# A nanobody against the Oscillibacter DUF3783 protein

The site on this DUF3783 domain-containing protein from Oscillibacter posed a mixed chemical problem. Helical leucines lay among charged side chains, polar loops and a stretch of strand, so a binder had to cover greasy surface while finding partners for the polar groups it buried.

Target sequence: MAGKILLFGFEDLPAILAVSAAAEPFGAEAVPVARGDYGRPIAALAGLEGGAGVPYAGGPLGGRMMVLCGLEDRLAALLPVLAQAGAGPDCLKAVLTDHNRGWNALRLFEELSRERRALSGK

Starting nanobody: ELQLVESGGGLVQAGGSLTVSCAASGFTVSDYSMGWSRQAPGKERELVAYISKRGLKSYEDTVKGRFTISRDNAKNTLYLQMNSLKPEDTAMYYCARPSENSAEPAYWGQGTQVTVSG

Structure prediction before any mutation:
Amino acid sequence: MAGKILLFGFEDLPAILAVSAAAEPFGAEAVPVARGDYGRPIAALAGLEGGAGVPYAGGPLGGRMMVLCGLEDRLAALLPVLAQAGAGPDCLKAVLTDHNRGWNALRLFEELSRERRALSGK
Amino acid sequence: ELQLVESGGGLVQAGGSLTVSCAASGFTVSDYSMGWSRQAPGKERELVAYISKRGLKSYEDTVKGRFTISRDNAKNTLYLQMNSLKPEDTAMYYCARPSENSAEPAYWGQGTQVTVSG
Repeated sequence: MAGKILLFGFEDLPAILAVSAAAEPFGAEAVPVARGDYGRPIAALAGLEGGAGVPYAGGPLGGRMMVLCGLEDRLAALLPVLAQAGAGPDCLKAVLTDHNRGWNALRLFEELSRERRALSGK
Repeated sequence: ELQLVESGGGLVQAGGSLTVSCAASGFTVSDYSMGWSRQAPGKERELVAYISKRGLKSYEDTVKGRFTISRDNAKNTLYLQMNSLKPEDTAMYYCARPSENSAEPAYWGQGTQVTVSG
């Protein structure tokens, strides 16, 4: 499977292009996700299955998030490069897994935010 | 109670080999992505090796070809085999369990010191 990086909350074209350029040598395509699609399953947004999900008309997530799909064999090399491209610690980063593939962006963002707070509170 | 205990660190000559281990309790290592991070004095912690739930492995560029991450599910233990060690590999090595969904590893254990002389 070709690798994909789903981008949520990236509202600035230069930021999207910087991530796209950084991802290209890793065989990864950056895929910006429109707010109206935040109700769709992550796997559907990655093109791995169908699914319209629940229509979404709510507000923004409250931050930037990306989902790395099919990139586990390149992860340790890819993370520093994404940070250099401007997607550092302020961008939440998930891996698409069998556990979360059916979640929508809101649930995934909430869970990643909860996990980060738990690590900081330790 | 979730616990990660690193061991196997020590002093080794440049060019040598060492295996560090991480005994996990409170969870099953094969149910999670796992990793090894290291921190040298005065430097930021860096991920050096990662293994996904499915067994896909990745390595930081400077250790690729020299380090091998593995796990033994029967012993609930994660390993890092380190070959061709260099003085710049000197660091505290931490076993890490990423959160269930995060691409970035979490710090969990106390660490085990690896010192490479020469």

All structures and binding changes were computed, and none was checked by experiment. Numbering is sequential along each chain and follows no antibody scheme.

In the starting model, the binder's CDR2 and framework L47 lay against target residues E72 to A76. CDR3 ran along the target's K93 to V95 strand, reaching the adjoining loop and the helix bearing E115 and L119.

## CDR2 and the middle of CDR3

Introduced together in round 1, Y50->G and S102->Y were a predicted setback for binding. Binder Y50 had rested against target E72 and L75, and S102 had hydrogen-bonded to the backbone of target K93. The variant could not be placed reliably, and neither substitution could be blamed alone.

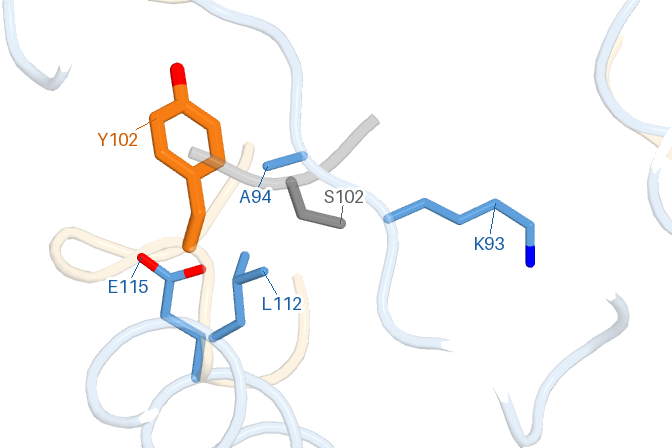
S102->Y laid onto the earlier pose near target K93, A94, L112 and E115, with the old side chain gray, the new one orange and target residues blue. Each close-up shows one of several predicted models, with close polar atoms joined by dashes; the discussion ignores those that don't recur across predictions.

Binding-wise, the round 2 variant with S52->Q and S102->W was predicted to be impaired. Binder S52 had touched target E72. Both serines gave way to larger residues, so crowding was plausible, but no dependable pose emerged to show it.

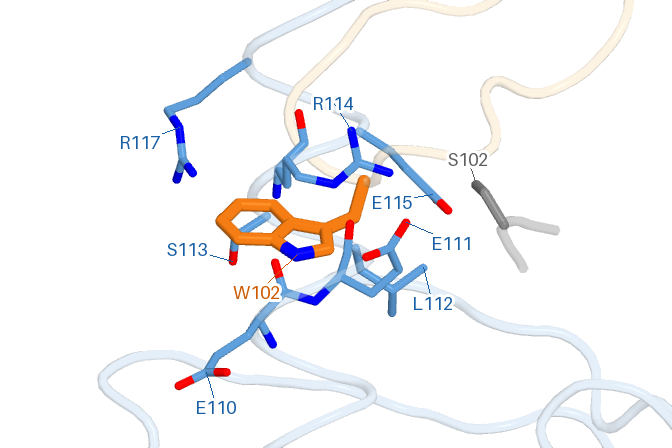
S102->W laid onto the earlier pose near target E111, L112, R114 and E115.

Carrying N101->I in round 3, the binder was expected to bind less well than the running best, still the starting design. Binder N101 had paired backbone to backbone with target V95, hydrogen-bonded to target N100 and E115, and nestled against target W103 and L108. Isoleucine is similar in size but has no amide, which probably mattered, although its placement was uncertain.

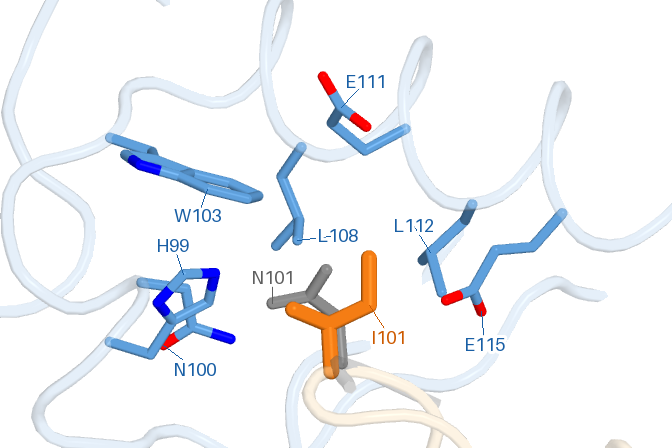
N101->I among target N100, W103, L108 and E115.

In round 4, L56->Q was a predicted improvement for binding. The leucine had leaned on target E72, whereas the glutamine lay against D73. A polar amide may have suited this acidic loop better than a hydrocarbon did. This variant became the running best.

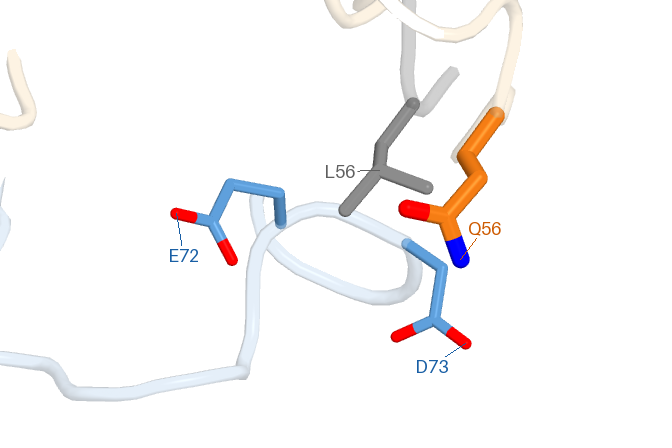
L56->Q beside target E72 and D73.

For binding, the E100->R variant of round 5 was computed to be impaired. Binder E100 had contacted target H99 and made a backbone hydrogen bond to target T97, and arginine kept only the H99 contact. New contacts elsewhere, from binder E104 to target L79 and binder Y107 to target L119, apparently did not compensate.

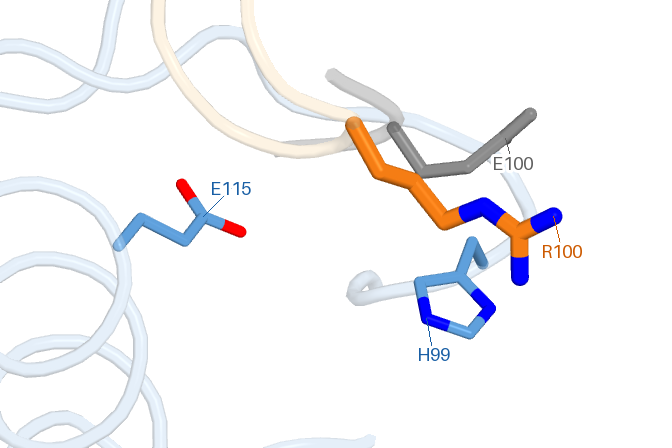
E100->R beside target H99 and E115.

With Y50->I in round 6, the binder fell far below the running best in predicted binding. No trustworthy pose was found, but a shorter, branched side chain may have been unable to cover target E72 and L75 as the tyrosine ring had.

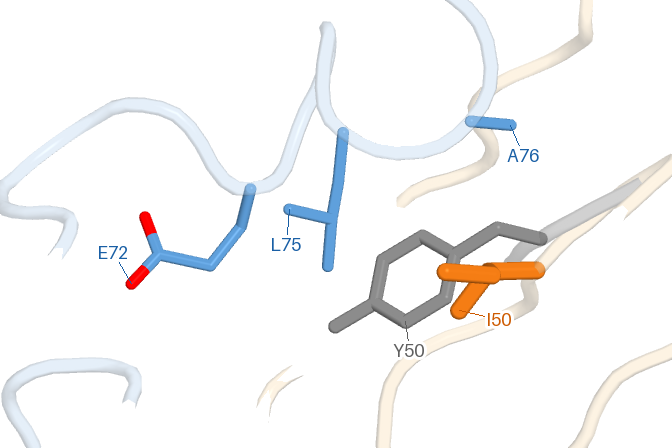
Y50->I beside target E72, L75 and A76.

Introduced in round 7, K57->T and E100->R were a modelled setback for binding. Binder position 57 only grazed target D73, before and after. Arginine again kept the contact with target H99 without the bond to T97, echoing round 5 and leaving the threonine's own effect unknown.

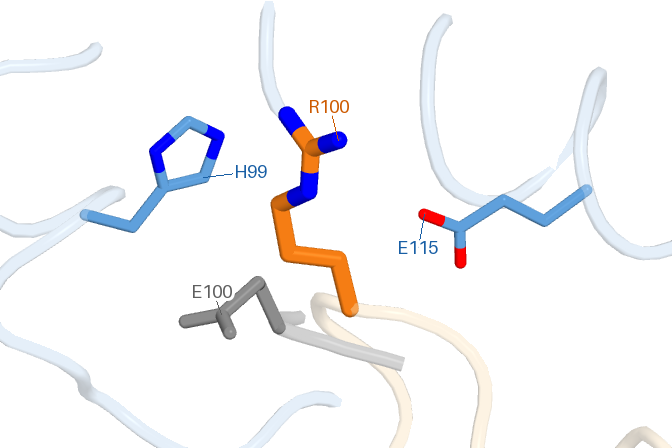
E100->R with target H99 and E115.

Round 8 retried N101->I, now alongside Q56, and predicted binding was greatly impaired. The model again gave no reliable placement, and the isoleucine side chain had no means of hydrogen-bonding to target N100 or E115.

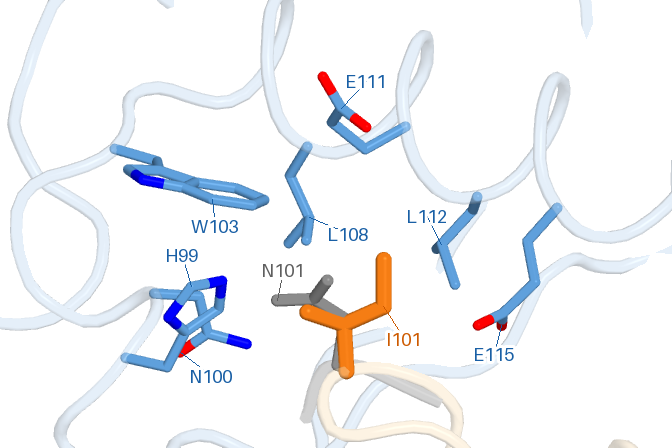
N101->I near target N100, W103, L108 and E115.

## The helix-facing side of CDR3 and the acidic loop

Carrying Q56->L and P105->A in round 9, the binder was predicted to bind far less well than the running best. Binder Q56 had rested on target D73, while P105 had only brushed target L119. With the new pose unresolved, this round could not separate the two effects.

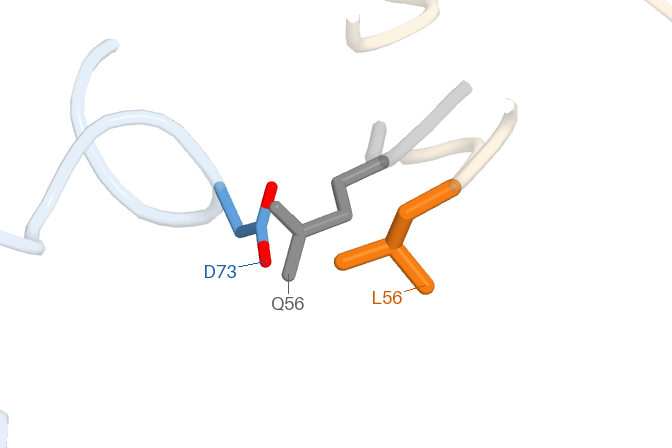
Q56->L beside target D73.

Introduced together in round 10, S99->T and P105->A were a large predicted improvement for binding. Binder T99 kept the serine's hydrogen bond to target E115 and also packed against that residue. Binder A105 settled on E115 too, where proline had only skimmed target L119. Nearby, binder E104 gained packing with target K93, and binder Y107 with target L119.

The added methyl group and the loss of the proline ring may have let CDR3 sit closer to the helix, though neither substitution was tested alone. Both joined Q56 in the running best.

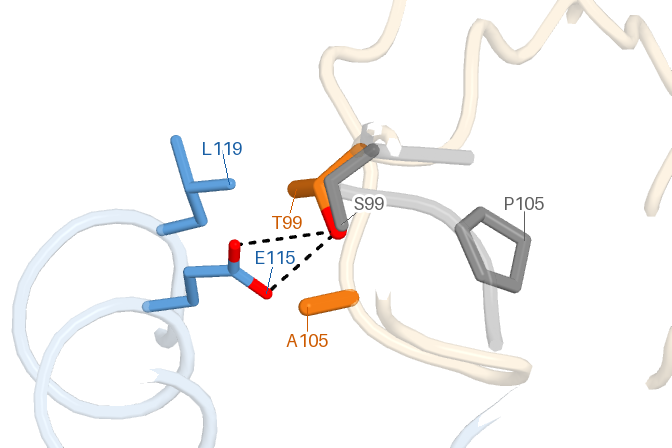
S99->T and P105->A beside target E115 and L119.

Binding-wise, the S58->T variant of round 11 was predicted to be severely impaired. Binder S58 had hydrogen-bonded to the backbone of target E72, L75 and A76 while fitting against D73 and R74. Threonine keeps the hydroxyl, so its extra methyl may have lacked room, but the pose was too uncertain to confirm this.

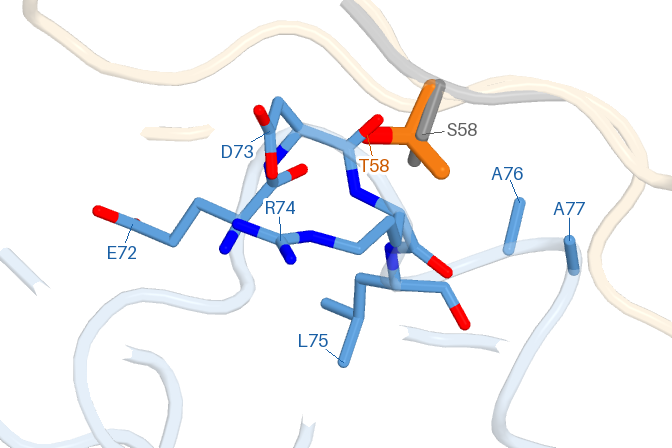
S58->T laid onto the earlier pose beside target residues E72 to A77.

## CDR3 along the target strand

With N101->S in round 12, the binder was far behind the running best in computed binding. Serine kept the backbone pairing with target V95 and the bond to target N100, but lost target E115, W103 and L108. Binder A105 also came off E115. Serine was polar but seemingly too short to span this site.

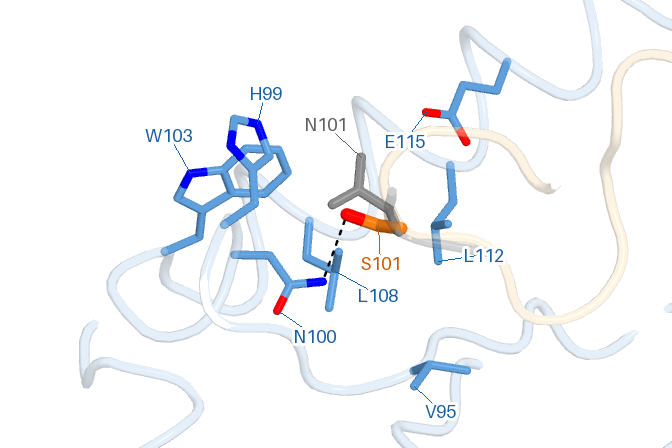
N101->S among target V95, N100, W103, L108 and E115.

In round 13, S52->Y and N101->E were a large predicted setback, with no credible pose. Tyrosine added bulk where binder S52 had met target E72, and glutamate put a negative charge where N101 had bonded to the acidic target E115. Crowding, repulsion or both could have been responsible.

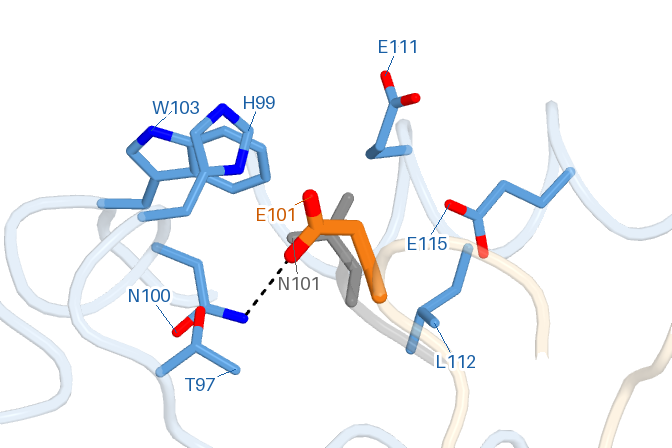
N101->E near target N100, W103, E111 and E115.

Modelled binding of the S102->I variant in round 14 was greatly impaired. In the running best, binder S102 made only glancing contacts. Isoleucine packed against target L75, K93, A94 and V95 and formed a backbone bond with K93.

However, binder N101 lost its backbone pairing with target V95, and binder E100 traded target T97 and H99 for N100, W103 and E111. The added packing appeared to come at the cost of displacing the neighbouring residues.

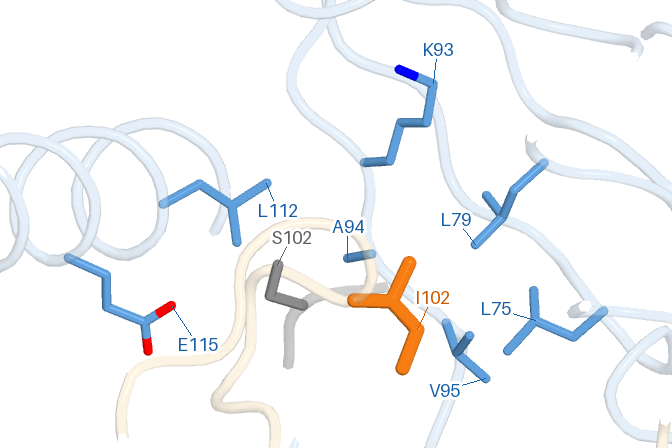
S102->I beside target L75, K93, A94 and V95.

Carrying N101->W in round 15, the binder was expected to bind far more weakly than the running best. The complex could not be modelled with confidence. The indole was probably too large for the space by target W103 and L108, and unable to reproduce the asparagine's hydrogen bonds.

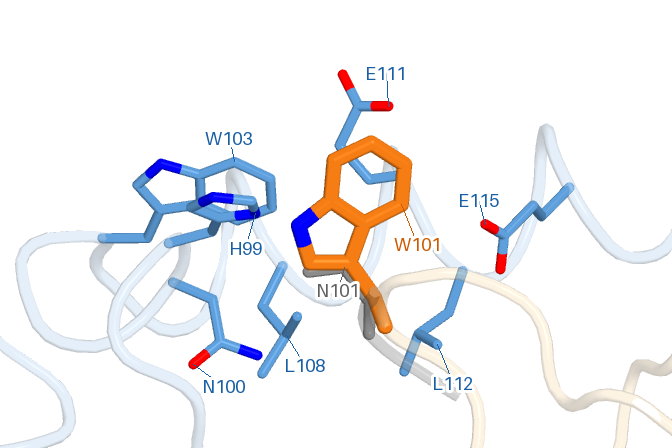
N101->W among target N100, W103, L108 and E115.

Combined in round 16, E100->R and N101->I were a major setback for predicted binding. The original residues had bonded to target T97, V95, N100 and E115, and the variant had no well-defined pose. Each substitution had already fared poorly alone, and pairing them brought no rescue.

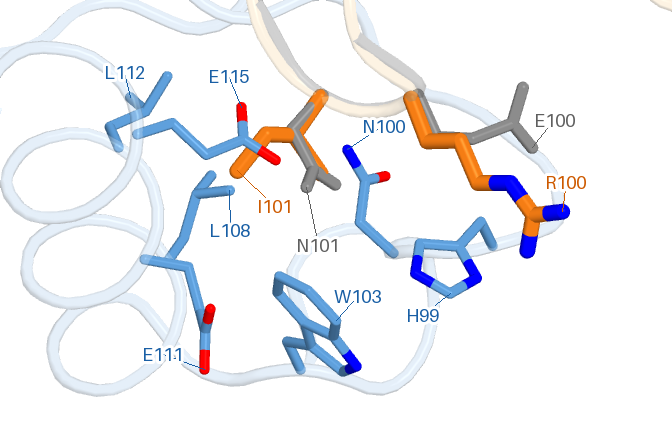
N101->I and E100->R near target H99, N100, W103 and E115.

## The edges of the interface

Binding-wise, the Q56->L variant of round 17 was predicted to be strongly impaired. Glutamine's packing against target D73 gave way to faint contact with E72 and D73, and binder A105 lost its contact with target E115. This agreed with round 4 and suggested that the same reversal could have accounted for round 9.

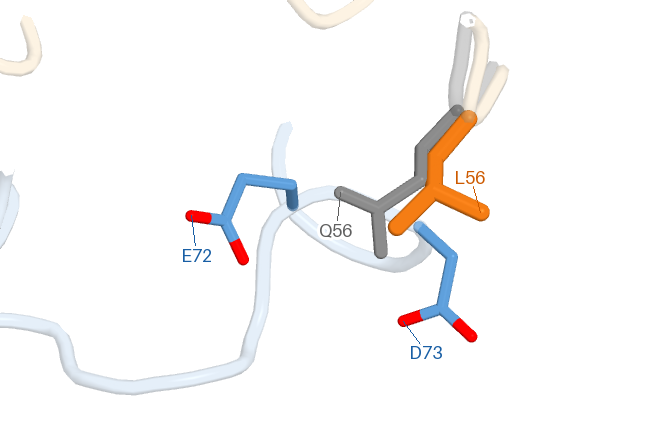
Q56->L near target E72 and D73.

With R54->S and Y107->Q in round 18, the binder dropped far below the running best in modelled binding. Binder position 54 had no lasting target contact in either form. Q107 scarcely reached target L119, on which the tyrosine had rested, and binder A105 left target E115. Lost aromatic packing was a plausible cause, though an indirect role for R54 was not excluded.

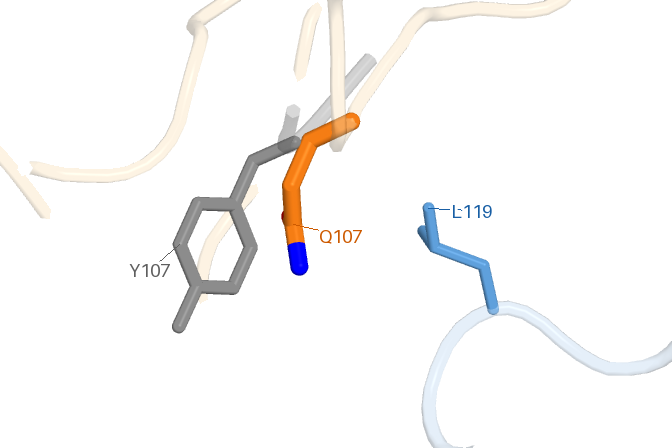
Y107->Q beside target L119.

Introduced in round 19, E100->L was a large predicted setback for binding. Leucine still lay against target H99, but the backbone bond to target T97 disappeared, as did the contact of binder A105 with target E115. Since arginine had lost the same bond, glutamate may have helped hold the loop in shape.

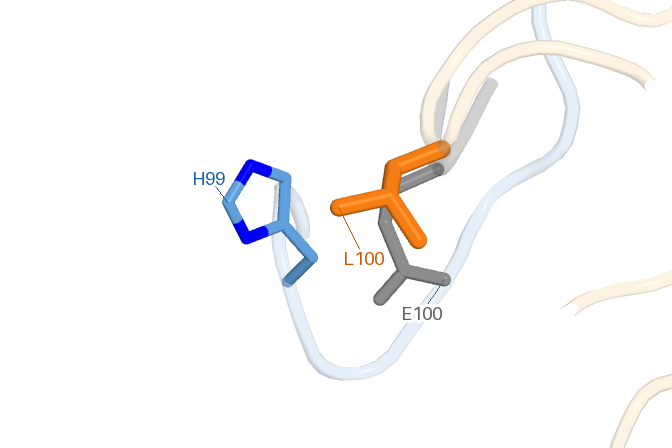
E100->L beside target H99.

## The whole interface

The best design overall came from round 10 and carried L56->Q, S99->T and P105->A. Its interface was modelled with confidence, and its predicted binding was far better than that of the start.

Final sequence: ELQLVESGGGLVQAGGSLTVSCAASGFTVSDYSMGWSRQAPGKERELVAYISKRGQKSYEDTVKGRFTISRDNAKNTLYLQMNSLKPEDTAMYYCARPTENSAEAAYWGQGTQVTVSG

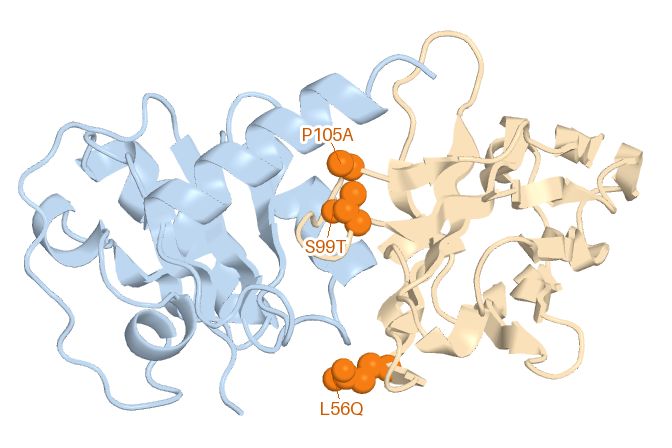
The whole final complex, with the target pale blue, the binder pale orange and side chains that differ from the start as orange spheres.

Against target E72 to A76, the predictions favored a CDR2 with an aromatic Y50, a polar Q56 and a small S58 that could bond to the target's backbone. They disfavored leucine at binder position 56, isoleucine at 50 and threonine at 58.

Along the target strand and its adjoining loop, they favored backbone pairing of binder N101 with target V95 and of binder A103 with target K93, which also formed a salt bridge with binder E104. Position 101 called for asparagine's combination of reach and polarity, flanked by glutamate at 100 and a small serine at 102. At the helix, they favored binder T99 and A105 together against target E115, with the ring of binder Y107 on target L119.

The changes to avoid, by these predictions, were replacing binder N101, reversing or removing the charge of binder E100, and adding bulk at position 102, where extra packing came with the loss of neighbouring backbone hydrogen bonds.